The target is a DUF1844 domain-containing protein from the Cyanobacteriota/Melainabacteria group. Its binding site is a largely helical surface that mixes aromatic, aliphatic and charged side chains. The binder is an antibody Fv with a heavy chain (HC) and a light chain (LC). All structures are computed, and each change in binding reflects how a structure prediction model rates that variant's interface, with nothing measured.

Target sequence: MRNDSDTNIAVPIAQDRLQGLEQELLAAETKYGLQSGEAGLALMALVEFLQTRPGNEERIKRLNERIDEIYEIYKAACEE

Starting design: VH: QVQLQQSGAELMKPGASVKISCKATGYTFTDHFMAWVKQRPGHGLEWIGEILPSANFLNYNEKFKGKATFTADTSSNTAYMQLSSLTSEDSAVYYCARFNTKYDALDYWGQGTTLTVSS VL: DIQMTQTTSSLSASLGDRVTISCRASQDISNFLNWYQQKPDGTVKLLIYYASNLQSGVPSRFSGSGSGTDYSLTISNLEQEDIATYFCQQKVSFRSTFGGGTKLEIK

Structure prediction before any mutation:
């Protein structure tokens, strides 16, 4: 990784935002599990970013399916 | 009898933050999602998102990500919504409502909290 | 995102009338459609869930119908207490949207 110790603001980080979101998702999945609430939150953040960029419709659809699976797990755990 | 009691009306200046509370009684608070809904005059109802207090599961409408933050205090059976960086567009009535997972519907609503953001 | 459209924003009717309020979804929502009543004082209540199921305590003059993308709320024998704004809502998956509302007034 290049040394950014001399940078004042993180403008290049905005261009790498996608990579950061993907790394946070992998970290959440690794630490808490693929169907964890933490993975769900990371997936939602990734979808939010991808929606601002063209050409991601199929990826967004698959990510939303994963979020929905996680959501259904938490719904099933709710007391009636 | 399920009841959701919200905090009182707020008058705020632009740029400030506000925290609206919703105290739940009459059911097991930690086992139900709590939803938040915004109503501006002439704009109908907007779903802001929801929190499940028993788990760290937060589900925001992307329009409100970064504007709204949900928390819950399970010791007081109270849900909170914080709104940051207030503008006139945030002037509205805000509701909390209990999500019933059997019906997939908001079956009990708080009385609403009026927020006015003045210049 | 599933858009919910209530084309009629305001509707006037007489006491005793049968009133129908429409709601259209931008895609099939498979009956995951709710109706809410907001009284003039701001009080909100669930009326109908899953397109046609009447919530406990709601008068039987309220009914819901429809499927796919087209749904309706019907109020038979309109009463003064039915002065309100009526909202539809979809909850197909983890995200939800409301219709724009239909304000019902008594002539």
């Amino acid at each position: 990784m290049r040394n950014d110790s001399d940078t004042n603001i993180a403008v290049p980080i905005a261009q790498d935002r996608l990579q950061g979101l993907e790394q946070e998702l992998l970290a959440a999945e690794t630490k808490y599990g693929l169907q964890s609430g933490e993975a769900g939150l990371a997936l939602m953040a990734l979808v939010e970013f991808l929606q601002t960029r063209p050409g991601n419709e199929e990826r967004i659809k698959r990510l939303n399916e994963r979020i929905d699976e996680i959501y259904e797990i938490y719904k099933a755990a709710c007391e009636e | 009898q399920v009841q959701l009691q919200q905090s009182g009306a707020e008058l705020m200046k632009p740029g400030a933050s506000v925290k609206i509370s919703c105290k739940a009684t009459g059911y097991t608070f930690t086992d139900h999602f709590m939803a938040w809904v915004k109503q501006r005059p002439g704009h109908g109802l907007e779903w802001i998102g929801e929190i499940l207090p028993s788990a760290n599961f937060l589900n925001y409408n992307e329009k409100f990500k970064g504007k709204a933050t949900f928390t819950a205090d399970t010791s007081s059976n109270t849900a909170y919504m914080q709104l940051s960086s207030l503008t006139s567009e945030d002037s509205a009535v805000y509701y909390c409502a209990r999500f019933n997972t059997k019906y997939d519907a908001l079956d009990y609503w708080g009385q609403g909290t009026t927020l006015t953001v003045s210049s | 995102d599933i858009q919910m459209t209530q084309t009629t924003s305001s509707l006037s009717a007489s006491l005793g009338d049968r009133v129908t309020i429409s709601c259209r979804a931008s895609q099939d929502i498979s009956n995951f459609l709710n109706w809410y009543q907001q009284k003039p004082d701001g009080t909100v209540k669930l009326l109908i869930y899953y397109a046609s199921n009447l919530q406990s305590g709601v008068p039987s003059r309220f009914s819901g119908s429809g499927s796919g993308t087209d749904y309706s709320l019907t109020i038979s024998n309109l009463e003064q207490e039915d002065i309100a704004t009526y909202f539809c809502q979809q909850k197909v998956s983890f995200r939800s949207t409301f219709g724009g509302g239909t304000k019902l007034e008594i002539k």

Numbering runs sequentially along each chain, and residues without an HC or LC label belong to the target. At the start, Tyr71 is the hub of the interface. It hydrogen bonds with HC Glu50 and LC Lys91 and packs against HC Phe33, HC Phe57 and LC Phe94. Nearby, HC Asp104 forms a salt bridge with Lys75.

Round 1 combines HC F33T with LC F94M and ranks far below the starting design. HC Phe33, in CDR-H1, originally covers Tyr71, Tyr74, Lys75 and Cys78, while LC Phe94, in CDR-L3, lies against Asn64, Ile67, Asp68 and Tyr71. The variant has no reliable pose, perhaps because two rings around Tyr71 disappear together.

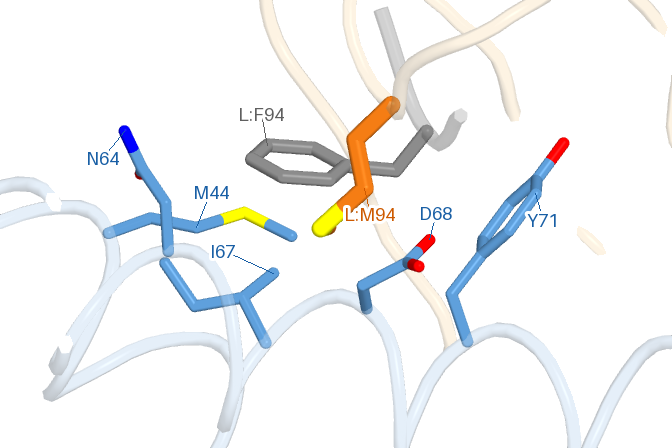
LC F94M is laid onto the earlier pose near Ile67 and Tyr71, with the old side chain gray, the new one orange and target residues blue. These views use one predicted model apiece and draw its polar contacts as dashes; the description keeps to bonds found in a majority of the models.

In round 2, HC D31G, F33T and N56D leave predicted binding about the same. The pose shifts, HC Thr33 hydrogen bonds to Tyr74, and HC Gly31 makes a backbone-to-backbone hydrogen bond with Glu79, where the aspartate only grazed Cys78. HC Thr28 and HC His32 also reach Glu79, while HC position 56 still has no steady partner. These gains may be offset by HC Glu50 losing Tyr71. The starting design remains the running best.

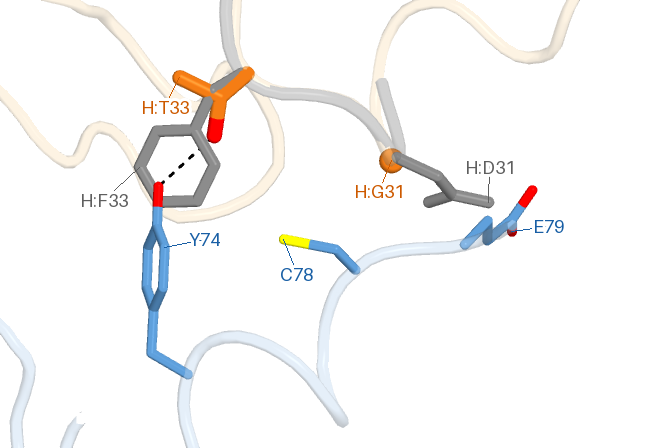
HC F33T and D31G appear beside Tyr74, Cys78 and Glu79, with the old binder laid onto the new pose.

Round 3 introduces HC F33L with LC K91L and F94I, a set predicted to weaken binding sharply. All three original residues touch Tyr71, and no credible complex emerges without them. The replacements are hydrophobic, but they lack flat aromatic faces, and leucine cannot reproduce the hydrogen bond from LC Lys91.

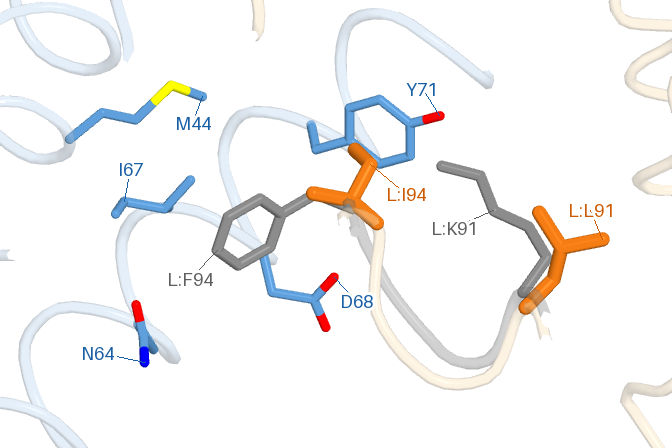
LC F94I and K91L are placed on the earlier pose near Ile67, Asp68 and Tyr71.

HC E50M and LC F94N, in round 4, rank much lower and leave the pose uncertain. Methionine removes the CDR-H2 carboxylate that hydrogen bonds to Tyr71, and asparagine puts a small polar group where a ring covered Ile67 and Tyr71. Either loss could be responsible.

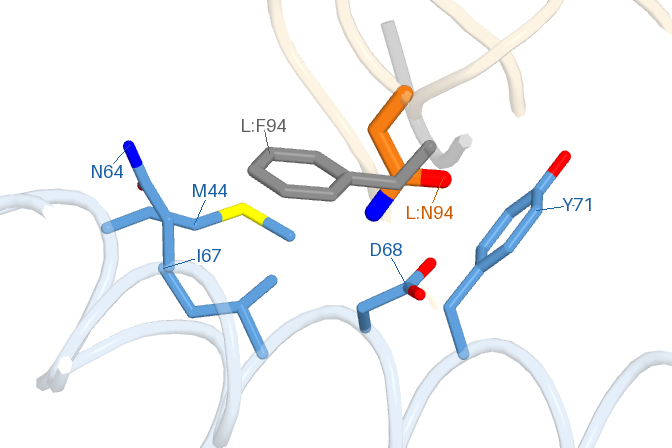
LC F94N is overlaid on the earlier pose beside Asn64, Ile67 and Tyr71.

Round 5 pairs HC F33T with LC K91Q, and predicted binding falls steeply. Both positions originally contact Tyr71, and the variant cannot be placed with confidence. Because HC Thr33 is tolerated in round 2, suspicion falls on losing LC Lys91, although the accompanying mutations in that round may have compensated for the threonine.

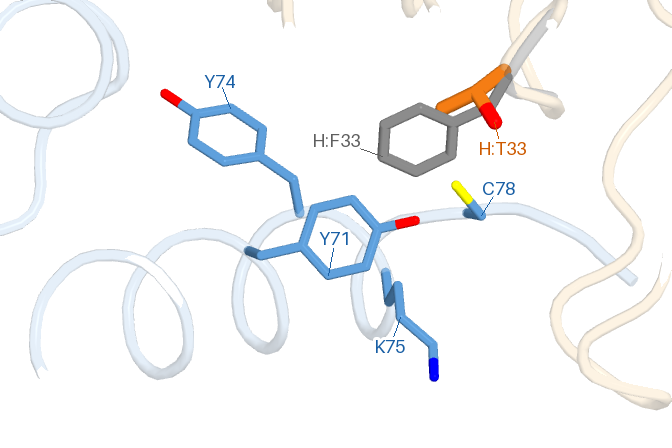
HC F33T is shown on the earlier pose with Tyr71, Tyr74, Lys75 and Cys78.

In round 6, HC F33W and L52K together with LC F94M rank far lower, with no dependable pose. Tryptophan may crowd the space held by HC Phe33, and lysine brings a charge to the CDR-H2 position that packs on Tyr74 and Cys78. The LC Phe94 ring is also gone, so the cause cannot be singled out.

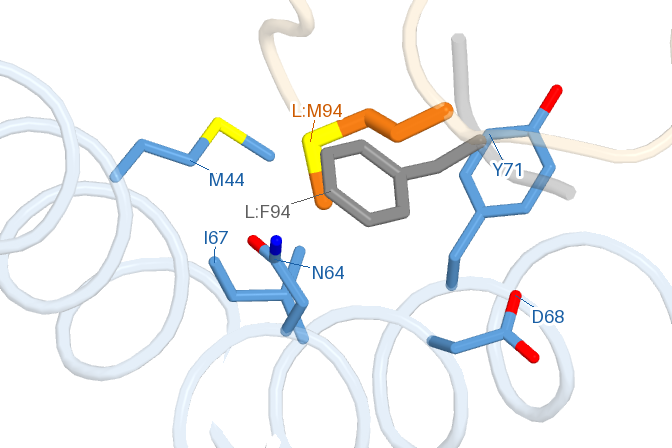
LC F94M is set on the earlier pose near Met44, Ile67 and Tyr71.

Round 7 makes HC F57Y and T101E, which are predicted to weaken binding greatly. HC Phe57, in CDR-H2, fits against Gly37, Met44, Tyr71 and Tyr74, and HC Thr101, in CDR-H3, against Lys75 and Cys78. No convincing pose survives. The added hydroxyl may be hard to bury, or the glutamate may be repelled by the target's acidic C-terminal tail.

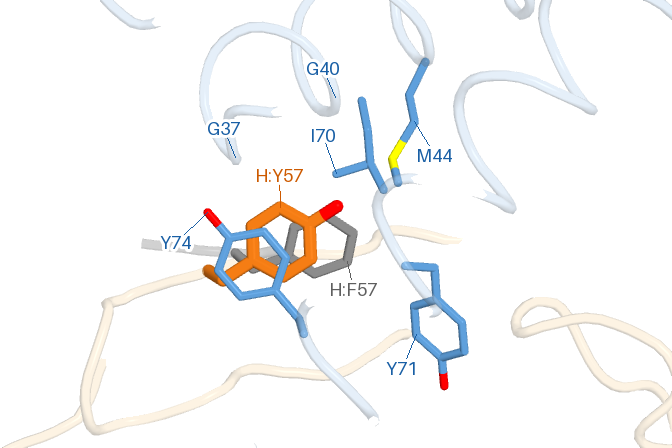
HC F57Y is laid onto the earlier pose among Gly37, Met44, Tyr71 and Tyr74.

A much lower rank follows HC L52Y, L58V and F99Y in round 8. HC Leu58 only brushes Leu41 and Met44, and HC Phe99 only brushes Tyr71, whereas HC Leu52 packs on Tyr74 and Cys78. A bulky tyrosine there could obstruct docking, but with no trustworthy pose this remains conjecture.

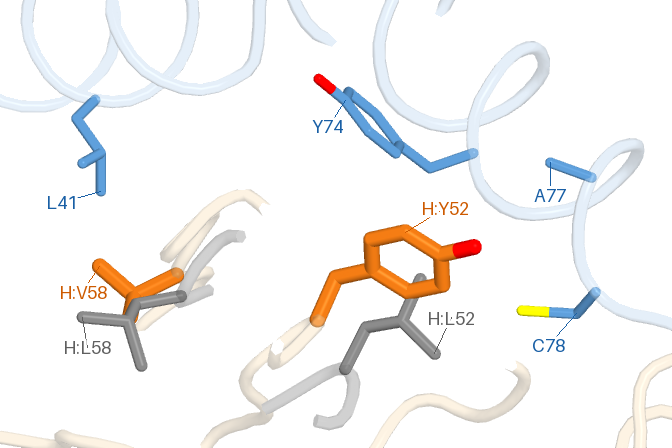
HC L52Y and L58V are shown with Leu41, Tyr74, Ala77 and Cys78.

Round 9 combines HC D31G and H32R with LC S93F and is predicted to strengthen binding. HC Gly31 again pairs with the Glu79 backbone. HC Arg32, replacing a histidine with no steady contact, hydrogen bonds to that backbone and forms a salt bridge with Glu80. In CDR-L3, LC Phe93 packs on Met44, Ile67, Asp68 and Tyr71, where serine made only glancing contact.

The pose shifts, so that HC Phe57 and HC Asn59 reach Leu41, HC Phe33 leaves Tyr71 and Lys75, and HC Asp104 replaces HC Glu50 as a hydrogen-bond partner of Tyr71. Charge pairing at the tail and added aromatic packing plausibly both help. This variant becomes the running best.

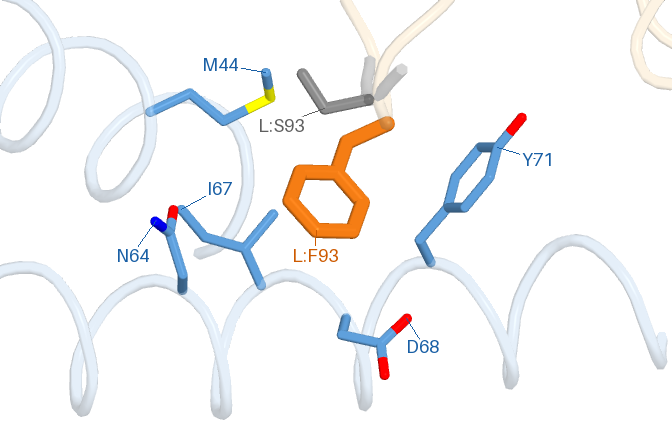
LC S93F is shown against Met44, Ile67, Asp68 and Tyr71, with the old binder laid onto the new pose.

On that background, round 10 adds HC F33L and F57I and ranks far lower, without a reliable pose. Both rings pack on Tyr74, with HC Phe33 also touching Cys78 and HC Phe57 spanning Gly37 and Leu41. Glycine leaves a shallow surface that a flat ring may cover better than a branched isoleucine.

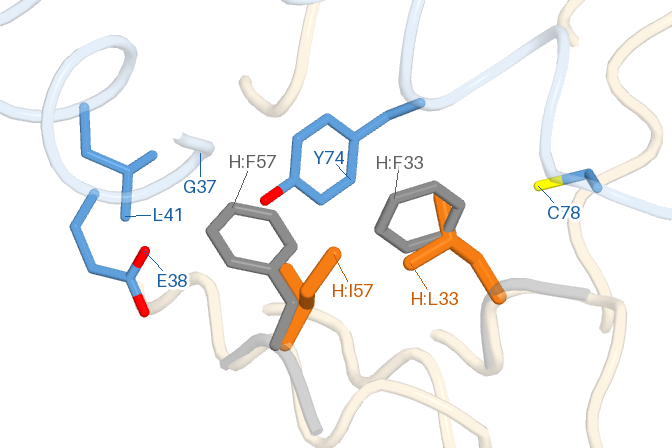
HC F57I and F33L are overlaid on the earlier pose near Gly37, Leu41, Tyr74 and Cys78.

HC G31W and N59I, in round 11, are predicted to weaken binding. HC Trp31 keeps the backbone bond to Glu79 and adds packing on Ala77 and Glu79, while HC Ile59 touches Met44 instead of Leu41. The pose shifts and several starting contacts return, but HC Phe57 loses Leu41 and HC Asp104 loses its bond to Tyr71. The extra bulk seems not to repay that rearrangement.

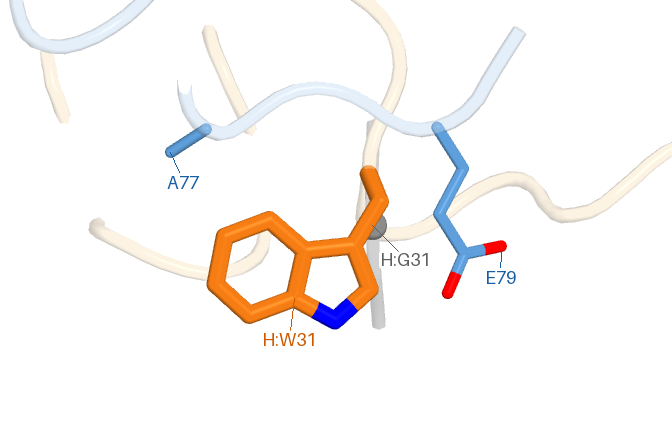
HC G31W is shown beside Ala77 and Glu79.

Round 12 brings HC F29I and F33I and ranks higher, becoming the running best. HC position 29 has no steady target contact before or after, and HC Ile33 retains the packing on Tyr74 and Cys78. Elsewhere, HC Leu52 gains Tyr74, HC Phe57 gains Glu38 and LC Phe94 gains Gly40. A slimmer CDR-H1 may let neighbouring loops settle closer, though neither mutation is tested alone.

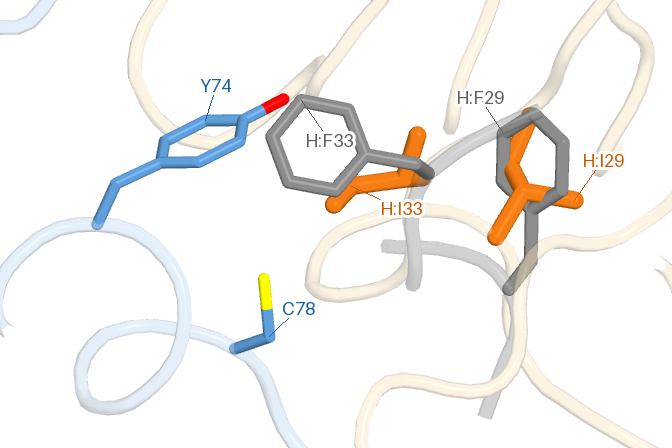
HC F33I and F29I are shown with Tyr74 and Cys78.

In round 13, HC D104N and LC F94R bring a large drop in predicted binding, and no confident placement remains. Asparagine removes the charge that pairs with Lys75. LC Phe94 by now lies among Gly40, Leu41, Met44, Ile70, Tyr71 and Tyr74, a largely nonpolar patch that probably suits arginine poorly.

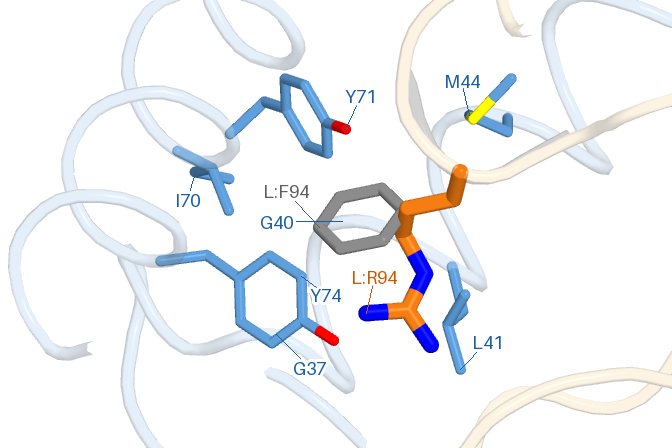
LC F94R is placed on the earlier pose among Gly40, Leu41, Met44, Ile70, Tyr71 and Tyr74.

Round 14, with HC F57P and F99L, ranks much lower and gives no clear pose. Proline removes the ring covering Gly37, Glu38, Leu41 and Tyr74 and may also distort CDR-H2. HC Phe99 hardly meets Tyr71, but it could support the surrounding loops.

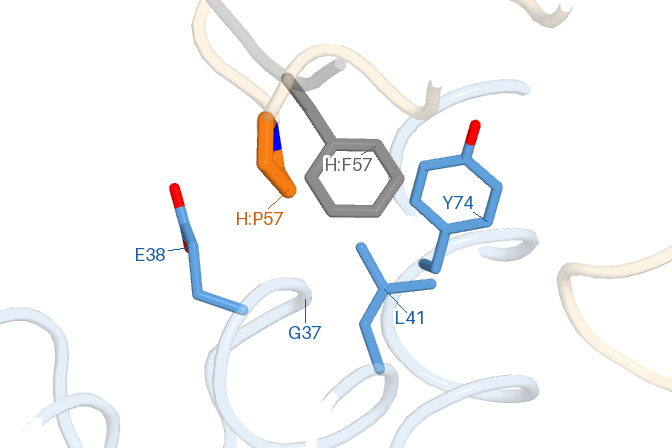
HC F57P is shown near Gly37, Glu38, Leu41 and Tyr74.

Round 15 introduces HC I33V and LC F32K, which are predicted to strengthen binding and are kept. HC Val33 still packs on Tyr74 but gives up Cys78, and LC position 32, in CDR-L1, has no steady target contact with either side chain. The contacts do not explain the gain.

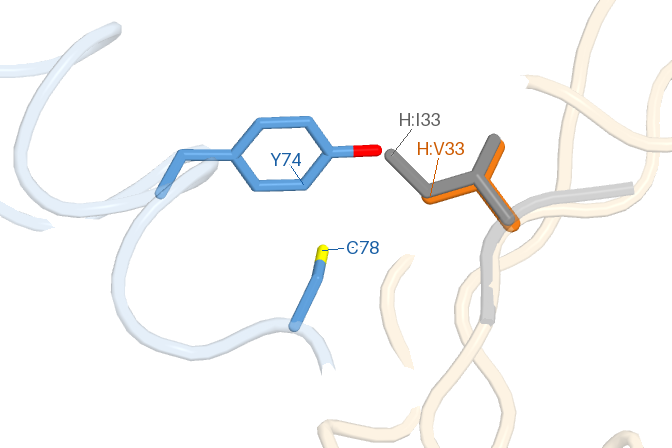
HC I33V is shown beside Tyr74 and Cys78.

The round 15 design is the best overall, ranking far above the start with a confidently predicted interface. It carries HC F29I, D31G, H32R and F33V, and LC F32K and S93F.

Final design: VH: QVQLQQSGAELMKPGASVKISCKATGYTITGRVMAWVKQRPGHGLEWIGEILPSANFLNYNEKFKGKATFTADTSSNTAYMQLSSLTSEDSAVYYCARFNTKYDALDYWGQGTTLTVSS VL: DIQMTQTTSSLSASLGDRVTISCRASQDISNKLNWYQQKPDGTVKLLIYYASNLQSGVPSRFSGSGSGTDYSLTISNLEQEDIATYFCQQKVFFRSTFGGGTKLEIK

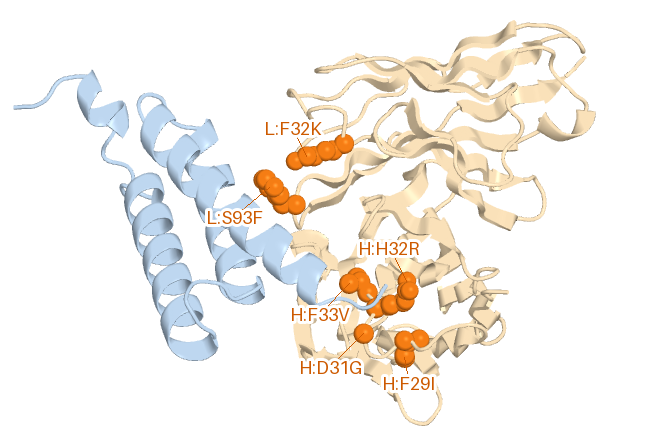
The whole final complex shows the target in pale blue and the binder in pale orange, with side chains that differ from the start as orange spheres.

For this target, the predictions favor aromatic rings at HC 57, LC 93 and LC 94, covering the surface around Leu41, Met44, Ile67, Tyr71 and Tyr74. Beside Tyr74, they favor leucine at HC 52 and, in the shifted pose, a compact isoleucine or valine at HC 33. Polar contacts frame this core. HC Asp104 engages Tyr71 and Lys75, LC Arg95 pairs with Glu48, and HC Gly31, Arg32, Thr101 and Lys102 hold the acidic tail at Glu79 and Glu80.

The changes to avoid are replacing HC Phe57 or LC Phe94, putting charge or bulk at HC 52, and removing the polar partners of Tyr71 and Lys75. Each appears only in variants predicted to bind far more weakly, but always alongside other mutations, so the individual costs remain inferences.